An antibody Fv against a DnaA N-terminal domain

A phenylalanine, set in a helix just beyond a proline, is the one aromatic target side chain on which the starting antibody rests. The target is a DnaA N-terminal domain-containing protein from the bacterial candidate phyla. All structures and verdicts here are computed, and no experiment supports them.

Target sequence: MNSEELWQAVLAQLQLSLSPASFTTWFKNTKISSLEKNTAIISVPNSFVKEWLEQKYTKTILKILHSLNEDIKEIRYEIKSVKKEEKSRETLLF

Starting Fv: VH: EVQLQQSGTVLARPGASVKMSCEASGYSLYGLLIHWLKKRPGQGLEWIGTINLGFGKTSYNQRFKGKAKLTAVTSTSTAYMELSSLTNEDSAVYYCTRLRVYLDDEDDLDYWGQGTTLTVSS VL: DIQMTQTTSSLSASLGDRVTISCRASQDIRDDLTWYQQKPDGTVKLLIYYADNLESGVPSRFSGSGSGTDYSLTISNLEQEDVANYFCQQTLENPLTFGGGTKLEIK

Backbone model:
């Protein structure tokens, strides 16, 4: 599974256990930005989301990711405050 | 993209159980949530529950716990709903759907099955 | 549970009219409201999400408005293809709940 598929799986599982509003508040504009051998790097929009996910969701997210790719042993977060100018341009990346 | 094909009309007697299916054709099973909805004539839709097609994890409306059981078979990409202890109140059209998730994706579309009609009569 | 109410169950109007369909929530749903169109053949299409955002491909004559507990769908310049059942859904919390629908007919 590629990183986009892995993240969609995480989001789907979390959506089942959270209220719709809570899910949107914390997981909007999140993605896996890179997938190293043992580490998934998760892009989050700001430091408030980073701190909250680190404290409340790291264990849950890691459990889901590990179930789909046994090589993933840890999660790290990075802040990507991105206001993309045009969404359509980014599909041409590959 | 995602297409949802539901099983055909079901006729049943009170007290019986029935199992209906929703076959998904799509790309990411583990990212696919299937919602089940009930529609009776003259009433609004009722949400029964949701299942992750890949993982099989479920979330139920409390009103349907014990009435409905959601399962999935990953190898056939098929979600199932079993309704038990049928009464006339269970006569309805049942939909499986992929309802929109309001995250970042402008191309996140709703997909609805064609519906399965259940008639419970003595 | 959040109850969604559409007090008007059917509505008759003429081609070219402007109509407004109302939806009320039993509590503040913070604009987490979706409008659907169900055509006579049974197909369902999302029209408006998050109260006032028009879904891609939906004609601009459709618009959503409202806040808090009171929301509206407005259809301007009615066309024959707008004959449908229109219903709302709250997306704030589980259980997801729907309005009873408003059937729109053309005279």
């Amino acid at each position: 599974m590629n990183s986009e598929e892995l993240w969609q799986a995480v989001l789907a599982q979390l959506q089942l256990s959270l209220s719709p509003a809570s899910f949107t508040t914390w997981f909007k504009n999140t993605k896996i930005s890179s997938l190293e051998k043992n580490t998934a790097i998760i892009s989050v929009p700001n430091s408030f989301v980073k701190e909250w996910l680190e404290q409340k969701y790291t264990k849950t997210i890691l459990k889901i990711l590990h179930s789909l790719n046994e090589d993933i042993k840890e999660i790290r977060y990075e802040i990507k405050s991105v206001k993309k100018e045009e969404k359509s341009r980014e599909t041409l990346l590959f | 993209e995602v297409q949802l094909q539901q099983s055909g009309t079901v006729l049943a007697r009170p007290g019986a159980s029935v199992k209906m299916s929703c076959e998904a054709s799509g790309y990411s099973l583990y990212g696919l949530l299937i919602h089940w909805l009930k529609k009776r004539p003259g009433q609004g839709l009722e949400w029964i529950g949701t299942i992750n097609l890949g993982f099989g994890k479920t979330s139920y409306n409390q009103r349907f716990k014990g009435k409905a059981k959601l399962t999935a078979v990953t190898s056939t990409s098929t979600a199932y709903m079993e309704l038990s202890s049928l009464t006339n109140e269970d006569s309805a059209v049942y939909y499986c759907t992929r309802l929109r998730v309001y995250l970042d994706d402008e191309d996140d579309l709703d997909y609805w099955g064609q519906g399965t009609t259940l008639t419970v009569s003595s | 549970d959040i109850q969604m109410t559409q007090t008007t169950s059917s509505l008759s109007a003429s081609l070219g009219d402007r109509v407004t369909i109302s939806c009320r929530a039993s509590q503040d749903i913070r604009d987490d409201l979706t409008w659907y169109q169900q055509k006579p053949d049974g197909t369902v299409k999302l029209l408006i999400y998050y109260a006032d955002n028009l879904e891609s491909g939906v004609p601009s004559r459709f618009s959503g408005s409202g806040s808090g507990t009171d929301y509206s769908l407005t259809i301007s310049n009615l066309e024959q293809e707008d004959v449908a059942n229109y219903f709302c859904q709250q997306t704030l919390e589980n259980p997801l709940t729907f309005g009873g629908g408003t059937k729109l007919e053309i005279k």

H: and L: mark heavy- and light-chain residues, numbered sequentially along each chain; unprefixed residues belong to the target. The heavy chain initially covers the helical face bearing Ala9, Ala12, Gln13 and Leu16 and reaches Leu68 and Phe23, while the light chain meets Pro20 and Ala21. Each mutant is made from, and compared with, the working design, the best so far.

Combining H:Tyr27 to Leu, H:Lys57 to Pro and H:Leu103 to Tyr gives a much poorer predicted binder. No reliable pose emerges, so only the old contacts offer clues. H:Lys57 lay against Gln13 and Leu16, and H:Leu103 against Phe23 and Lys28. Proline may strain the first loop, or tyrosine crowd the second site.

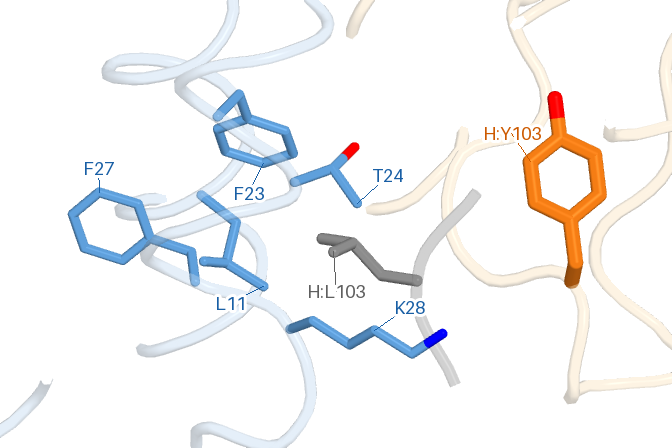
H:Leu103 to Tyr, overlaid on the earlier pose near Phe23 and Lys28, with the old side chain gray, the new one orange and target residues blue. Here and below, any dashes link polar atoms that lie close in one sampled model; the text goes by what most predictions agree on, which may be fewer bonds.

With H:Leu33 to Phe, L:Leu92 to Phe and L:Leu96 to Ile, predicted binding is far poorer, and the Fv cannot be placed with confidence. H:Leu33 sat among Ala12, Gln15 and Leu16, where a rigid ring may not fit. L:Leu92 bonded to Ala21 backbone to backbone, which phenylalanine could in principle also do.

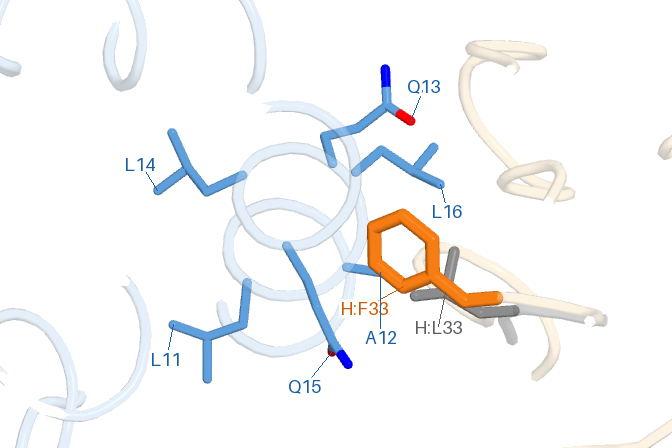
H:Leu33 to Phe, overlaid on the earlier pose beside Ala12, Gln15 and Leu16.

H:Tyr27 to His, H:Leu33 to Ile, H:Phe55 to Thr and H:Asp104 to Glu make a much poorer predicted binder, with no dependable pose. The ring of H:Phe55 spanned Gln13, Ile64 and Leu68, a reach that threonine probably lacks.

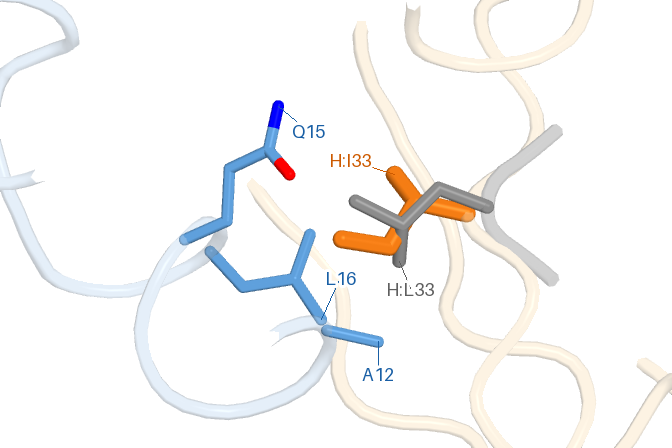
H:Leu33 to Ile, overlaid on the earlier pose with Ala12, Gln15 and Leu16.

The mutant carrying H:Asn52 to Lys, H:Phe55 to Thr and H:Asp104 to Ala is a far poorer predicted binder. Its placement is uncertain. Besides shedding the ring, it exchanges the short amide that hydrogen-bonded to Gln13 for a long, charged chain.

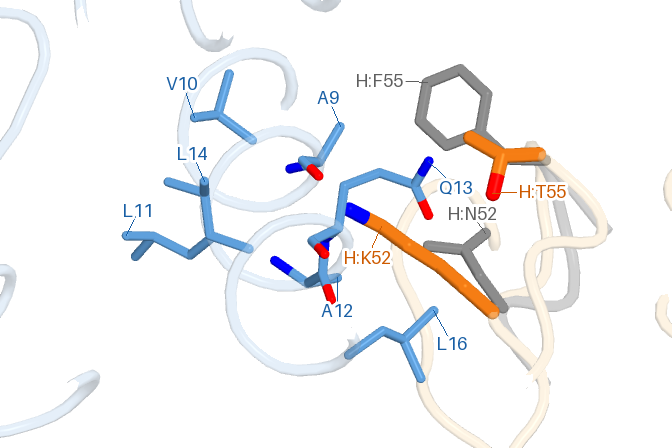
H:Phe55 to Thr and H:Asn52 to Lys, overlaid on the earlier pose around Ala9, Gln13 and Leu16.

For H:Asn52 to Ile, H:Ser59 to Tyr and L:Glu93 to Leu, the prediction is much poorer and yields no trustworthy complex. Isoleucine cannot make the side-chain bond to Gln13. The other two positions only grazed Leu16 and Pro20, and added hydrophobic surface there does not rescue the mutant.

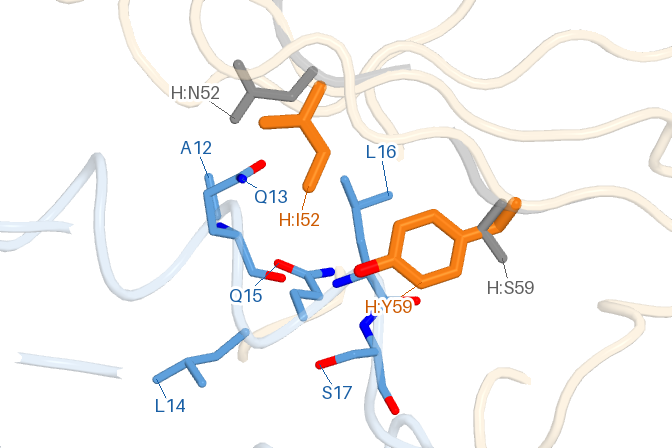
H:Ser59 to Tyr and H:Asn52 to Ile, overlaid on the earlier pose near Gln13 and Leu16.

H:Gly31 to Pro, L:Asn94 to Arg and L:Leu96 to Asp produce a far poorer predicted binder, without a settled pose. Both light-chain replacements put charge near the nonpolar ring of Pro20, plausibly a mismatch. Proline also restricts the backbone where H:Gly31 skimmed Gln8, Ala9 and Ala12.

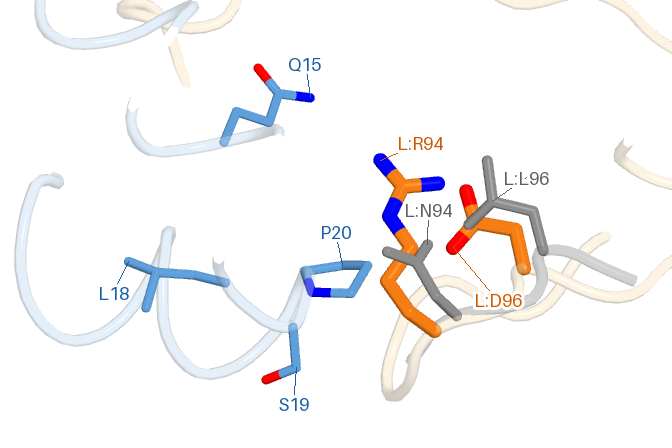
L:Asn94 to Arg and L:Leu96 to Asp, overlaid on the earlier pose by Ser19 and Pro20.

Taken together, H:Tyr27 to Asp, H:Leu103 to Val and L:Leu92 to Tyr leave a much poorer predicted binder. The complex cannot be modelled reliably. H:Tyr27 had no lasting target contact, but valine may fall short of Phe23 and Lys28, and tyrosine could disturb the loop that bonds to Ala21.

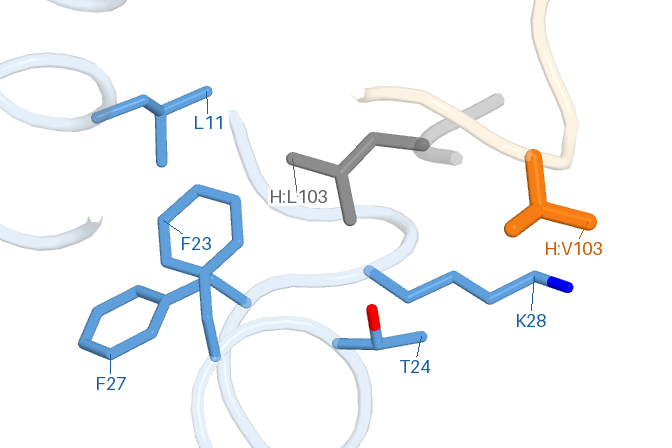
H:Leu103 to Val, overlaid on the earlier pose facing Phe23 and Lys28.

A mutant with H:Phe55 to Ile, H:Val101 to Ile and L:Leu92 to Asn is far poorer as a predicted binder, and its pose is unresolved. The heavy-chain replacements stay hydrophobic, so shape may matter, both against Leu68 and where H:Val101 met Gln15 and Phe23. The light-chain change could equally be responsible.

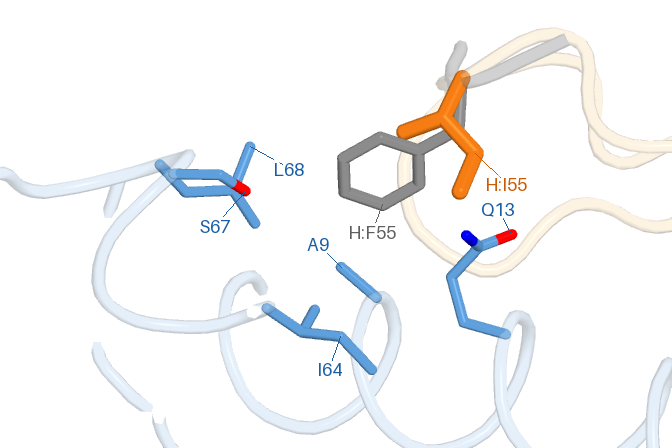
H:Phe55 to Ile, overlaid on the earlier pose among Gln13, Ile64 and Leu68.

H:Tyr27 to Asp, H:Tyr30 to Lys and H:Thr50 to Tyr give a much poorer predicted binder, lacking a credible pose. H:Tyr30 covered Met1, Ala9 and Leu68, a nonpolar patch unlikely to welcome charge. H:Thr50 already touched Leu16, perhaps leaving little room for a ring.

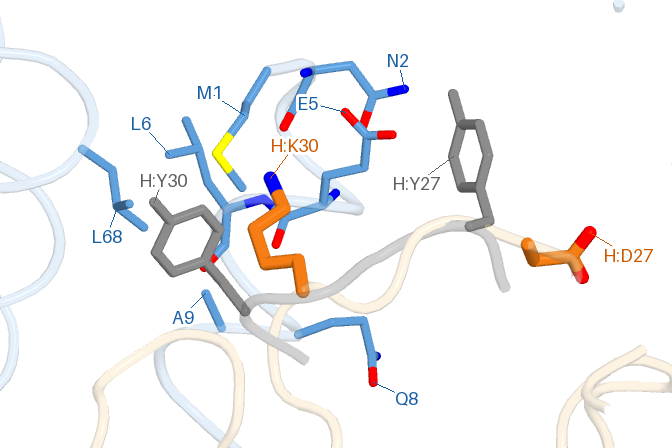
H:Tyr30 to Lys and H:Tyr27 to Asp, overlaid on the earlier pose near Met1, Ala9 and Leu68.

After H:Gly31 to Asn, H:Leu103 to Gln and H:Asp104 to Gly, the Fv is a far poorer predicted binder. Its pose shifts. H:Asn31 rests on Gln8, but neither H:Gln103 nor H:Gly104 keeps a steady hold on the target. Losing the leucine's packing on Phe23 and Lys28 may release this loop.

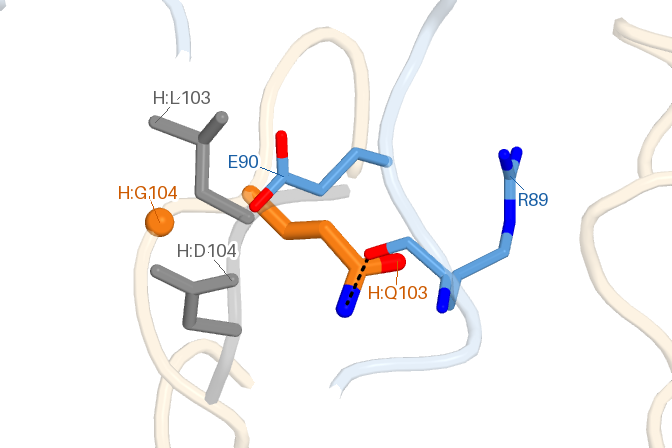
H:Leu103 to Gln and H:Asp104 to Gly, with the old binder overlaid on the new pose near Arg89 and Glu90.

H:Ser28 to Asn, L:Asp32 to Tyr and L:Thr91 to Leu give a better predicted binder. All three enlarge residues that had only brushed the target. H:Asn28 lies against Glu5 and hydrogen-bonds to its backbone, L:Tyr32 covers Ala21 and Thr24, and L:Leu91 meets Pro20 while its backbone bonds to that of Ala21. These gains seem to outweigh the lost bond between H:Asn52 and Gln13. The mutant becomes the working design.

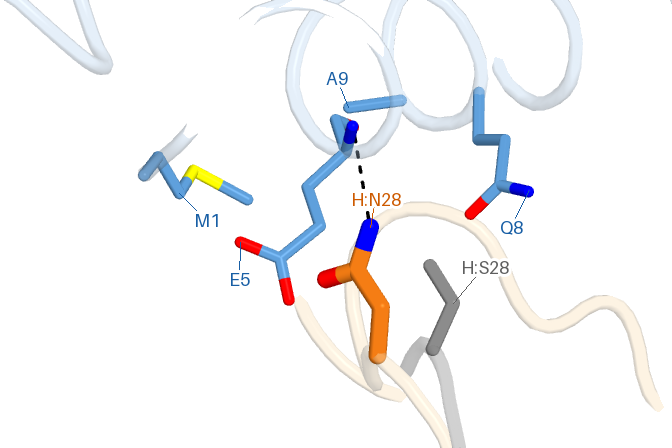
H:Ser28 to Asn, beside Met1, Glu5, Gln8 and Ala9.

With H:Gly31 to Ala, H:Asp104 to Gly and H:Leu109 to Pro, the Fv is a better predicted binder. The new methyl group rests on Gln8, and H:Asn52 regains its bond to Gln13, although H:Asn28 loses its packing on Glu5. H:Gly104 only grazes Lys28 and Asn29, and H:Pro109 makes no steady contact, so any benefit from them may lie in loop shape. All three replacements are carried forward.

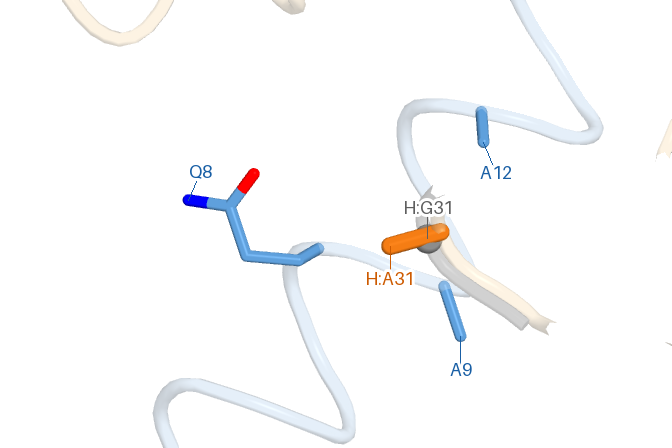
H:Gly31 to Ala, facing Gln8, Ala9 and Ala12.

H:Phe55 to Asn, H:Leu103 to His, H:Gly104 to Asp and L:Asn94 to Phe make a poorer predicted binder. There are gains: H:Asn55 hydrogen-bonds to Gln13, H:Asp104 forms a salt bridge with Lys28, and L:Phe94 covers Ser19 as well as Pro20. But position 55 gives up Ile64 and Leu68, and H:His103 merely brushes Thr24, whereas leucine in the working design lies against Leu11. The H:Asn28 bond to Glu5 and the H:Lys57 contact with Leu16 also go. The new polar bonds apparently cannot repay these losses.

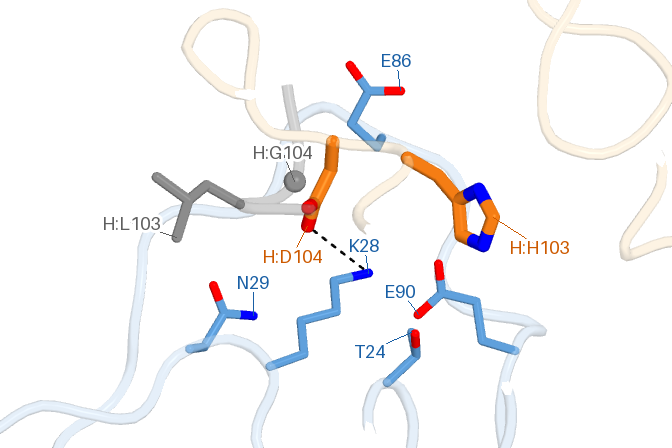
H:Leu103 to His and H:Gly104 to Asp, with the old binder overlaid on the new pose near Thr24, Lys28 and Asn29.

The combination of H:Leu33 to Ile, H:Phe55 to Met, H:Leu99 to Met and L:Leu91 to Tyr is a much poorer predicted binder. H:Ile33 loses Gln15, H:Met55 loses Ile64, and L:Tyr91 keeps Pro20 but drops the backbone bond to Ala21. Position 99 has no steady contact either way. Several small losses of fit may add up.

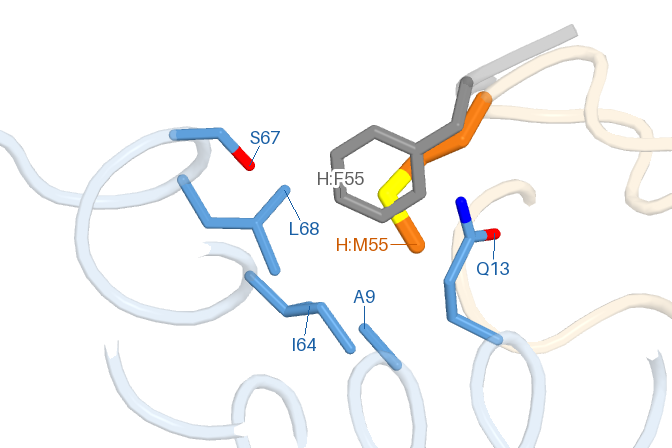
H:Phe55 to Met, among Gln13, Ile64 and Leu68.

H:Leu32 to Tyr, H:Leu33 to Asn, H:Lys57 to Ser and L:Asn94 to Tyr yield a better predicted binder. H:Asn33, similar in size to leucine, keeps the packing on Ala12 and Leu16 and adds hydrogen bonds to Gln15 and the Ala12 backbone. H:Ser57 bonds to Gln13 as H:Asn52 lets go, and H:Ser59 now rests on Leu16. L:Tyr94 covers Ser19 and Pro20 and bonds to the Gln15 backbone, while H:Tyr32 only skims Gln8 and Ala12. Elsewhere, H:Phe55 gains Ala9, H:Asn28 moves its bond to the Glu5 side chain, and L:Leu91 leaves Pro20. Adding polar bonds while keeping most of the packing probably explains the result, and all four replacements are kept.

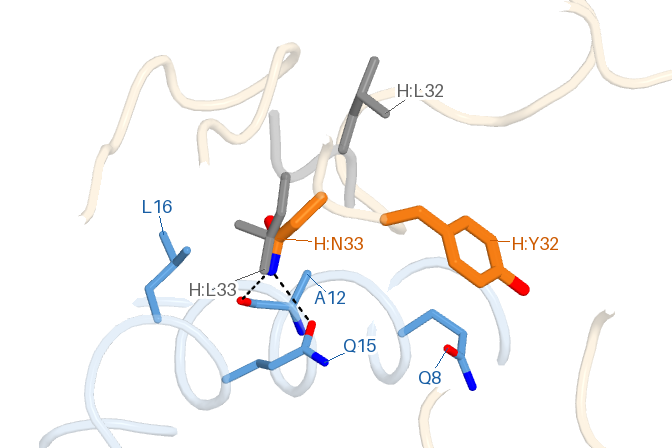
H:Leu33 to Asn and H:Leu32 to Tyr, alongside Gln8, Ala12, Gln15 and Leu16.

This design is the best overall, a far better predicted binder than the starting Fv, with a confidently modelled interface.

Final Fv: VH: EVQLQQSGTVLARPGASVKMSCEASGYNLYAYNIHWLKKRPGQGLEWIGTINLGFGSTSYNQRFKGKAKLTAVTSTSTAYMELSSLTNEDSAVYYCTRLRVYLGDEDDPDYWGQGTTLTVSS VL: DIQMTQTTSSLSASLGDRVTISCRASQDIRDYLTWYQQKPDGTVKLLIYYADNLESGVPSRFSGSGSGTDYSLTISNLEQEDVANYFCQQLLEYPLTFGGGTKLEIK

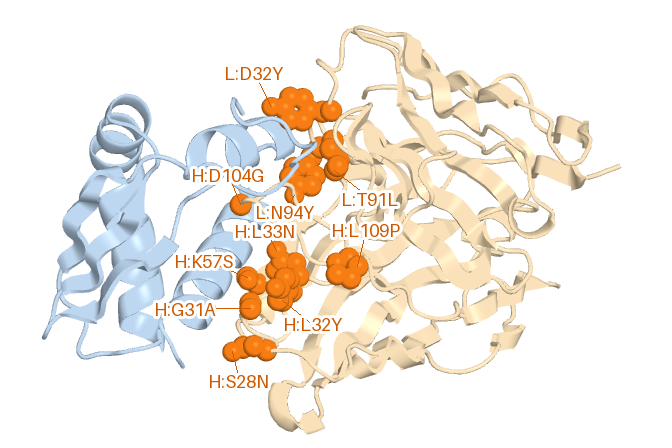
The final complex, with the target pale blue, the binder pale orange and side chains that differ from the start as orange spheres.

No replacement is tested alone, so the lessons are inferences. The predictions favor hydrophobic anchors: H:Tyr30 on Met1 and Leu68, H:Phe55 on Ala9, Gln13 and Leu68, H:Val101 on Phe23, and H:Leu103 among Leu11, Phe23, Thr24, Phe27 and Lys28. Every mutant altering one of these fares worse. Along the first helix they favor compact side chains: alanine at H:31, threonine at H:50, and hydrogen-bonding residues at H:28, H:33 and H:57 for Glu5, Gln15 and Gln13. Around Pro20 and Ala21 they favor tyrosines at L:32 and L:94, with leucines at L:91 and L:92, the latter keeping its backbone bond. They disfavor charge beside Pro20 or the Met1 patch, ringed or beta-branched residues at H:33, and polar bonds gained at the expense of an anchor.